# Reading a minibinder interface on a DUF2188 protein

The target is a DUF2188 domain-containing protein from an unclassified Tardiphaga, and the sequence used here may be just one domain of it.

Target sequence: MAHYKAYFIGRDGRFIKAKDIIQDDDPAAIIAARAMIGMHAIELWERDRRIVQFEAIRQGAPDLQPSGATP

Starting minibinder, 93 residues: MPTIAESDDRLAVVLENEEKGREIMVIYSPKDGRARGAYTDRDNDIISVSVPAEKPASSAGKRAAARRLLHILLSEAGSFEDFDAEEAFELLR

This is the structural model for those sequences.
Amino acid sequence: MAHYKAYFIGRDGRFIKAKDIIQDDDPAAIIAARAMIGMHAIELWERDRRIVQFEAIRQGAPDLQPSGATP
Amino acid sequence: MPTIAESDDRLAVVLENEEKGREIMVIYSPKDGRARGAYTDRDNDIISVSVPAEKPASSAGKRAAARRLLHILLSEAGSFEDFDAEEAFELLR
């Protein structure tokens, strides 16, 4: 079990919210953080180690990635 | 115990009190010439701040910005004694 933290990022780049994520490893923590994606970007960290960064979903579109390849 | 991760373009400092579920994270962001940080606790309370940082950022400049943020967060959270602040400031010298 490792302790991760998902920081929600405001438009000005400040951390506006954080959520604790307790998972076995990085892949599990990434899945948990991905489920929280909404109107704010998320940075997933373990202590001083940055795991991944997710972009915000703005359009109210389906849960699919907003990578510009959306139908 | 505080930890520090420093690379050519980033500095991150983490302080935690596991017993009370409290954490401070400070990160230098070279893109914007800013350092940003947050204090969080078990109750999902968050205090966040950001300050300007020098460009180009030397190791000393990154550390100075991190020290400013750390002092602000510790002061606003009112929790200097909850963290090993003295050790953290030494790491940032």

The site spans several target strands and their loops. It offers the aromatic side chains of Y7, F15 and W45, along with charged residues such as K5, E43, R47, D48 and R50. The binder faces it with strands of its own.

Every structure and outcome here comes from a computer prediction, and none is a laboratory measurement. Each mutant is compared with the parent sequence, meaning the best design up to that point.

## 1. T3Y and I46W

Binder T3 only grazes target D48, while I46 rests against target F15, I16 and K17. The pair is predicted to destabilize the complex, and the mutant has no reliable placement. Either large ring could crowd the interface.

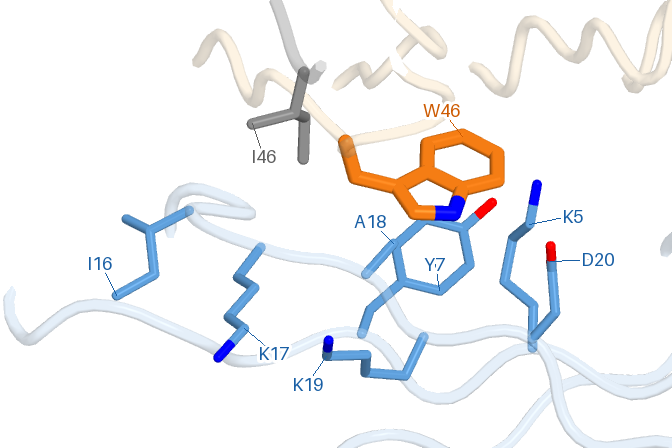
I46W (old side chain gray, new orange) is overlaid on the parent's pose near target I16, K17 and A18 (blue). In every panel, a dashed line is a polar contact in that particular model; the description keeps to bonds found in a majority of the models.

## 2. A12S and A38E

Binder A12 sits against target W45 and D48, and A38 against target F15. The result is a predicted loss, with no dependable binding geometry. Both mutations put polar groups beside aromatic rings, where shedding water may be costly.

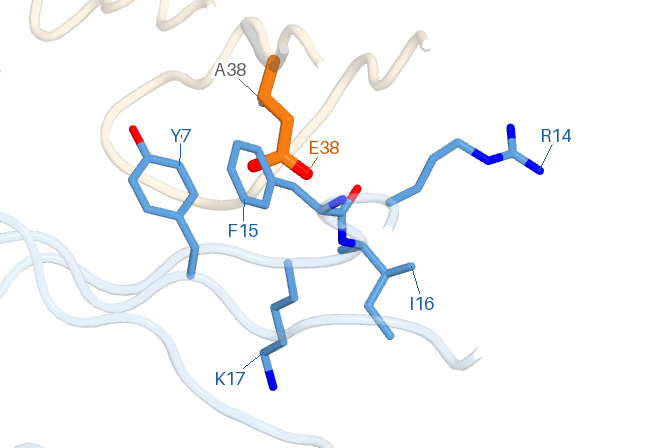
A38E is overlaid on the parent's pose near target Y7 and F15.

## 3. E23K and I46Y

Binder E23 forms a salt bridge with target K5, and I46 lies along target F15 through K17. These mutations are predicted to destabilize the complex, whose arrangement becomes uncertain. A lysine facing K5 would turn attraction into repulsion, though the bulky tyrosine may also contribute.

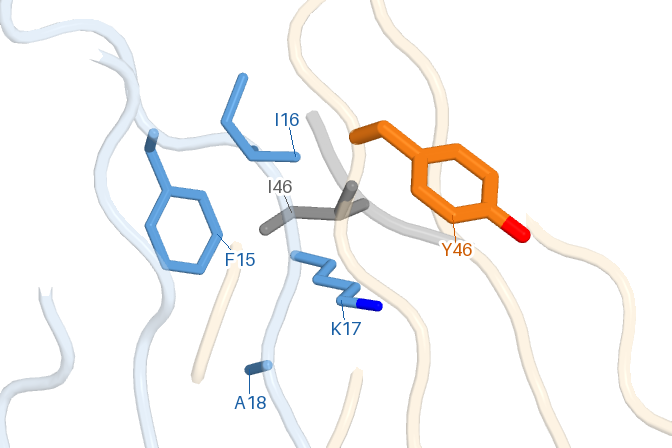
I46Y is shown with target F15, I16, K17 and A18.

## 4. R10L and R36T

Binder R10 sits near the like charge of target R50. R36 hydrogen-bonds to the target's G13 backbone, touches F15 and pairs with E43. A predicted loss follows, without a trustworthy pose. Threonine is probably too short to replace arginine's contacts, which could outweigh any relief from repulsion at position 10.

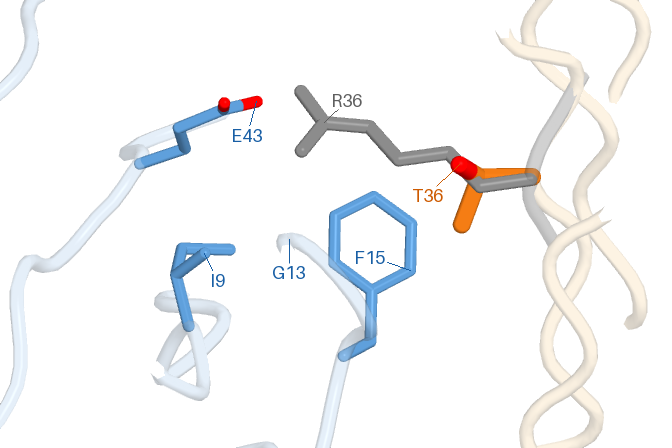
R36T is overlaid on the parent's pose near target G13, F15 and E43.

## 5. R36Y and S48F

Binder R36 reaches target G13, F15 and E43, while S48 touches F15 and hydrogen-bonds to its backbone. This mutant is predicted to destabilize the complex and cannot be placed reliably. The rings remove both a positive charge and serine's small hydroxyl side chain, and either may matter.

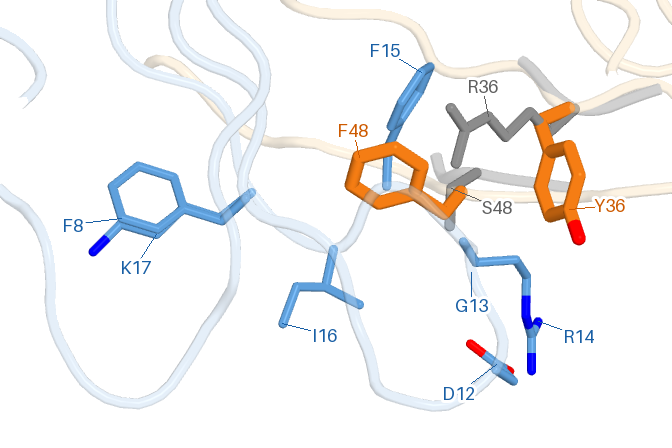
R36Y and S48F are overlaid on the parent's pose near target G13, R14 and F15.

## 6. I4H and A38L

Binder I4 brushes target D48, and A38 meets target F15. Together the mutations give a predicted loss and an unresolved interface. Leucine is nonpolar, so if position 38 is responsible, size is the likelier problem.

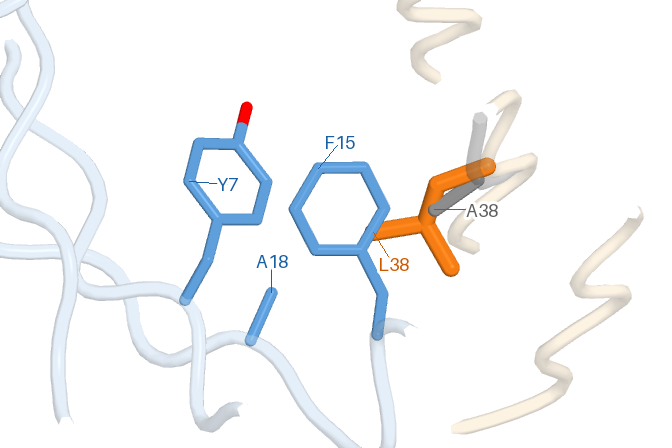
A38L is shown with target Y7, F15 and A18.

## 7. R10Q and M25W

Binder R10 is close to target R50, and M25 nestles against target Y7 and W45. The combination is predicted to destabilize the complex, and no convincing pose emerges. Rigid tryptophan may not fit where flexible methionine does. R10 has now been replaced in two losing mutants, so removing its charge is no assured remedy.

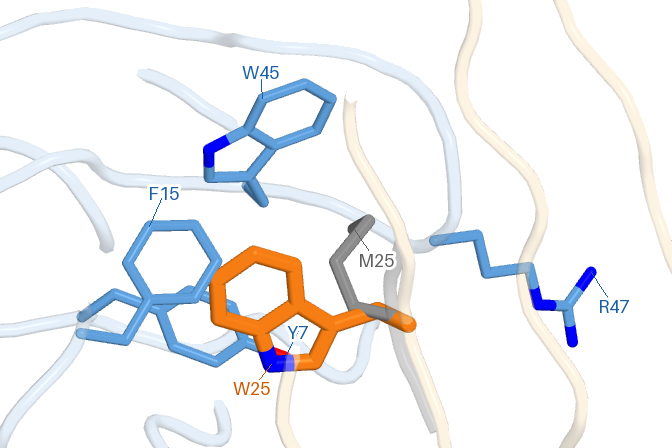
M25W is overlaid on the parent's pose near target Y7, F15 and W45.

## 8. I27R and V51S

Binder I27 lies against target F15 and W45, whereas V51 has no consistent contact with the target. The outcome is a large predicted gain, and this mutant becomes the parent sequence.

R27 keeps both aromatic contacts and forms a salt bridge with target E43, which binder R36 gives up. Elsewhere, the backbone of binder M1 hydrogen-bonds to target R47, T3 bonds to D48, and M25 reaches F15. Arginine plausibly suits this spot because its long stem can lie against rings while its tip meets an acid. S51 stays out of steady contact, though an indirect contribution is possible.

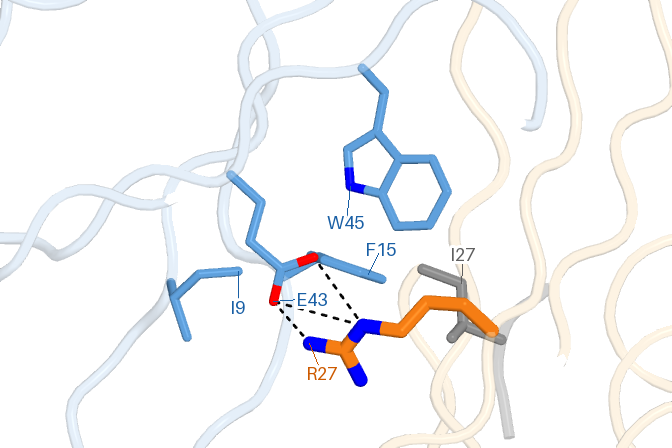
I27R is shown with target F15, E43 and W45.

## 9. E16W and R27W

Binder E16 forms a salt bridge with target R47, and R27 contacts target F15, W45 and E43. This pair is predicted to destabilize the complex greatly.

W16 leans on R47, and W27 touches F15, E43, W45 and R50, but both original salt bridges vanish. Binder E18 and E23 now pair with R47, while M1 and R36 lose hydrogen bonds to target R47 and D12, respectively. Broader packing apparently cannot replace the lost polar contacts.

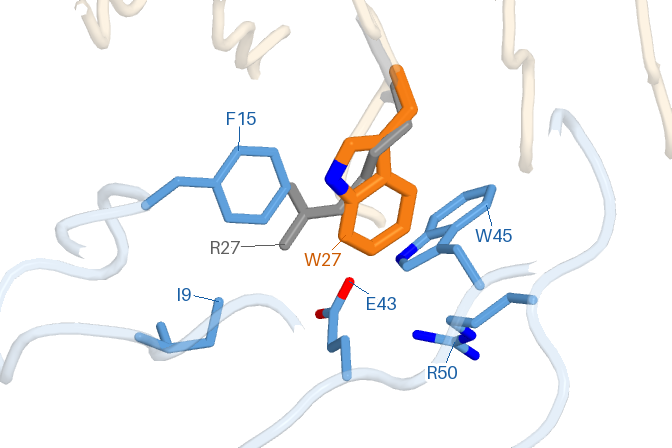
R27W is shown with target F15, E43, W45 and R50.

## 10. I46V and S48A

Binder I46 covers target F15 through K17. S48 hydrogen-bonds to the F15 backbone and, through its own backbone, to target R14. Trimming both brings a large predicted loss, leaving the pose in doubt. Valine offers less packing surface and alanine has no hydroxyl, so even these conservative changes may loosen this edge.

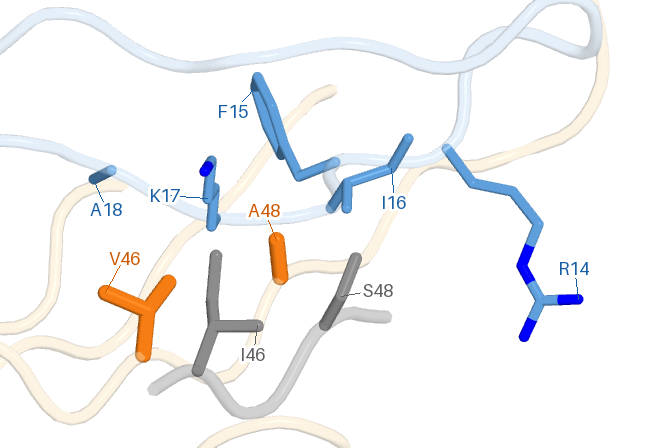
I46V and S48A are shown with target R14, F15, I16 and K17.

## 11. R27N and G37M

Binder R27 spans target F15, W45 and E43, while G37 only skims F15. The mutant is predicted to destabilize the complex severely.

N27 retains just W45, and M37 still hardly meets F15. Binder R34 and R36 pick up contacts in the target's D12 to F15 loop, but I4 and A5 lose backbone hydrogen bonds to target D48, and E23 loses its bond to Y7. Like mutant 9, this suggests that position 27 benefits from a charge that reaches E43, though neither mutant changes it alone.

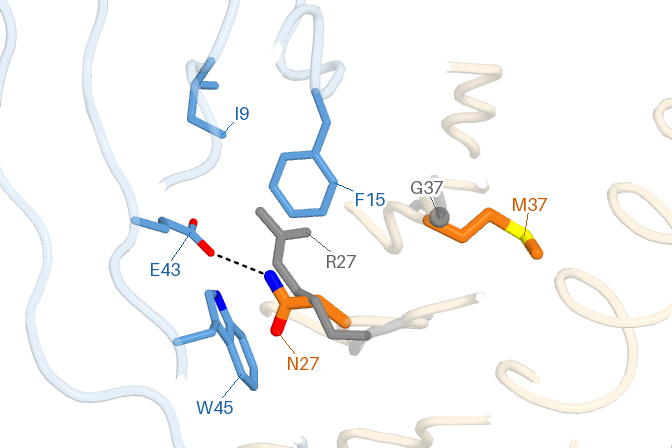
R27N and G37M are shown with target F15, E43 and W45.

## 12. I4L and A38K

The backbone of binder I4 hydrogen-bonds to target D48, and A38 now tucks against target Y7 and F15. A large predicted loss results, with no credible docking arrangement. Glutamate, leucine and lysine at position 38 all appear in losing pairs, consistent with a space that only fits something small.

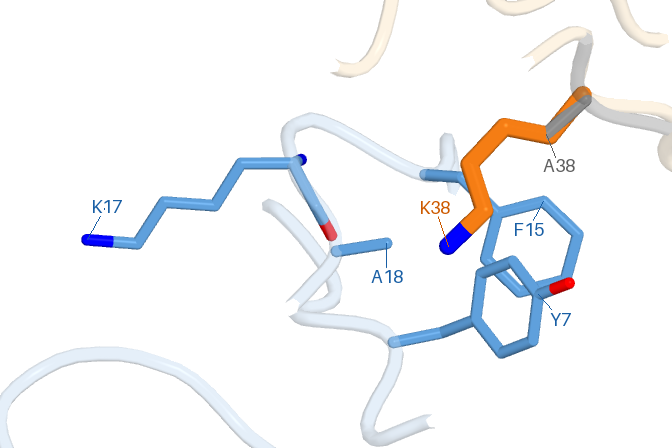
A38K is overlaid on the parent's pose near target Y7 and F15.

## 13. I4A and S48E

Binder I4 holds target D48 through its backbone, and S48 bonds to target R14 and F15. These mutations are predicted to destabilize the complex sharply, and the binder's position is unclear. Alanine can keep a backbone bond, but glutamate cannot donate a hydrogen bond as serine's hydroxyl does, making S48E the likelier cause.

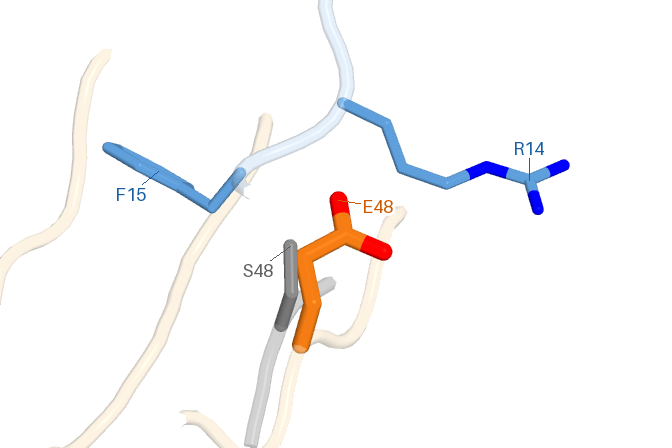
S48E is shown with target R14 and F15.

## 14. V14A and M25L

Binder V14 touches target R47 and D48, and M25 contacts target Y7, F15 and W45. The pair is predicted to stabilize the complex and is carried into the parent sequence.

A14 keeps both neighbors, while L25 retains Y7 and W45 but leaves F15. Binder N44 gains a hydrogen bond to target K5, whereas E23 loses its bond to Y7 and sits near the like charge of D20. More compact side chains may let the surfaces settle together, but these mixed contacts do not clearly explain the gain.

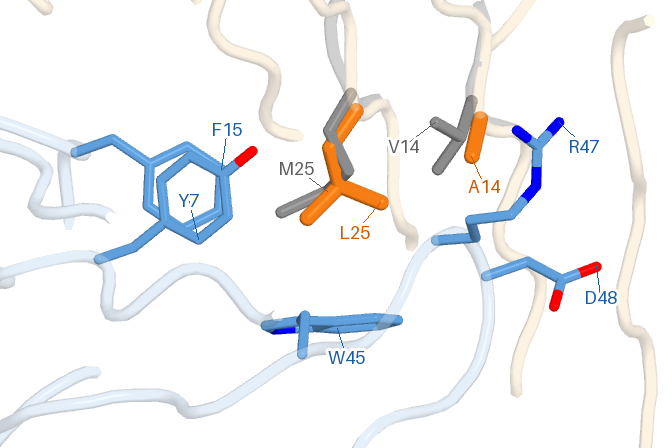
V14A and M25L are shown with target Y7, F15, W45, R47 and D48.

## 15. A12N and S48Y

Binder A12 fits against target W45 and D48, while S48 touches target F15 and bonds to its backbone. Here the predicted loss is large, and no pose is well supported. Both mutations enlarge small residues in close contact. Tyrosine has a hydroxyl, but probably holds it too far out to stand in for serine.

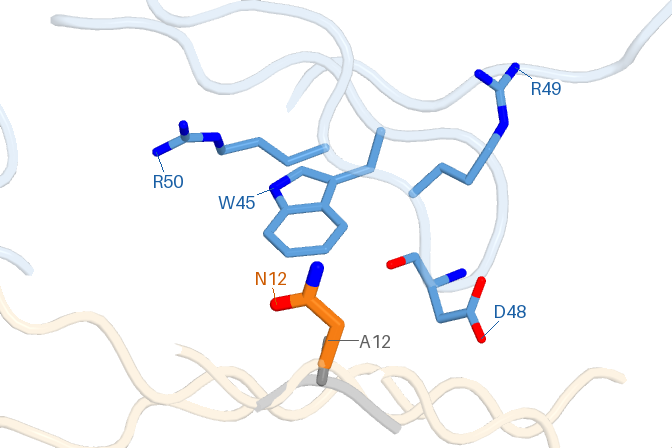
A12N is overlaid on the parent's pose near target W45, D48 and R50.

## 16. A5S and E16Q

Binder A5 touches target D48 and bonds to it through the binder backbone. E16 rests against target R47 and forms a salt bridge with it. This mutant earns a predicted gain and becomes the parent sequence.

S5 keeps alanine's contacts and adds hydrogen bonds to the side chain and backbone of D48. Q16 stays against R47, trading the salt bridge for a hydrogen bond. Binder T3 also settles against D48, and R36 against F15. The added hydroxyl is a plausible source of the gain, though the two mutations are never separated.

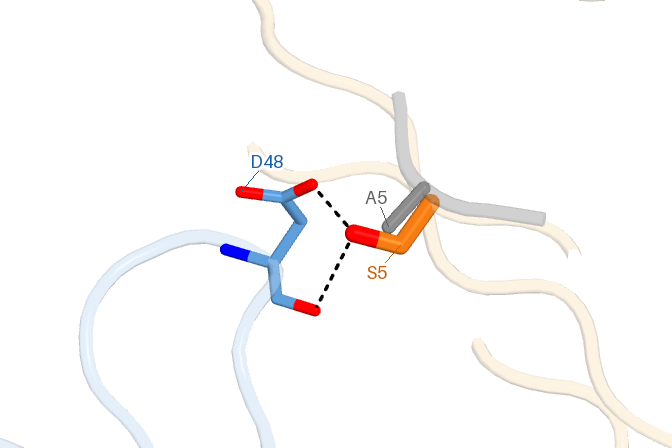
A5S is shown with target D48.

## The resulting design

Mutant 16 is the best overall, carrying A5S, V14A, E16Q, M25L, I27R and V51S. Its interface is modelled with confidence, and its predicted gain over the start is large.

Final sequence: MPTISESDDRLAVALQNEEKGREILVRYSPKDGRARGAYTDRDNDIISVSSPAEKPASSAGKRAAARRLLHILLSEAGSFEDFDAEEAFELLR

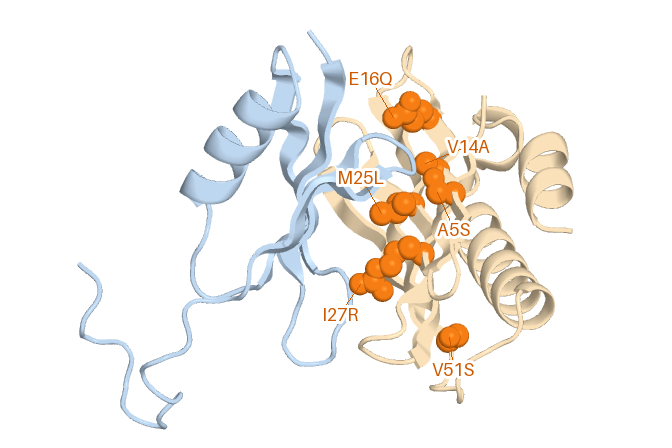
The whole final complex shows the target in pale blue, the binder in pale orange and the side chains that differ from the start as orange spheres.

## What this target wants from a binder

Since all mutations come in pairs, preferences at single positions remain inferences. Over the target's Y7, F15 and W45, the predictions favor a close fit: leucine at binder position 25, alanine at 12 and 38, and isoleucine at 46 along F15 through K17. At 27 they favor arginine, which touches the rings and pairs with target E43.

Around that center, they favor well-placed polar groups. Binder T3, S5 and the backbone of I4 hold target D48, with a small A14 alongside, and Q16 bonds to R47. Binder R36 and S48 engage the target backbone from D12 to F15, while E23, T40 and N44 meet K5.

The predictions argue against enlarging positions 12 and 38, replacing S48 or R36, removing the charge at 27, or setting a positive charge opposite target K5. Extra bulk is no shortcut either: every mutant that introduces an aromatic ring is a predicted loss.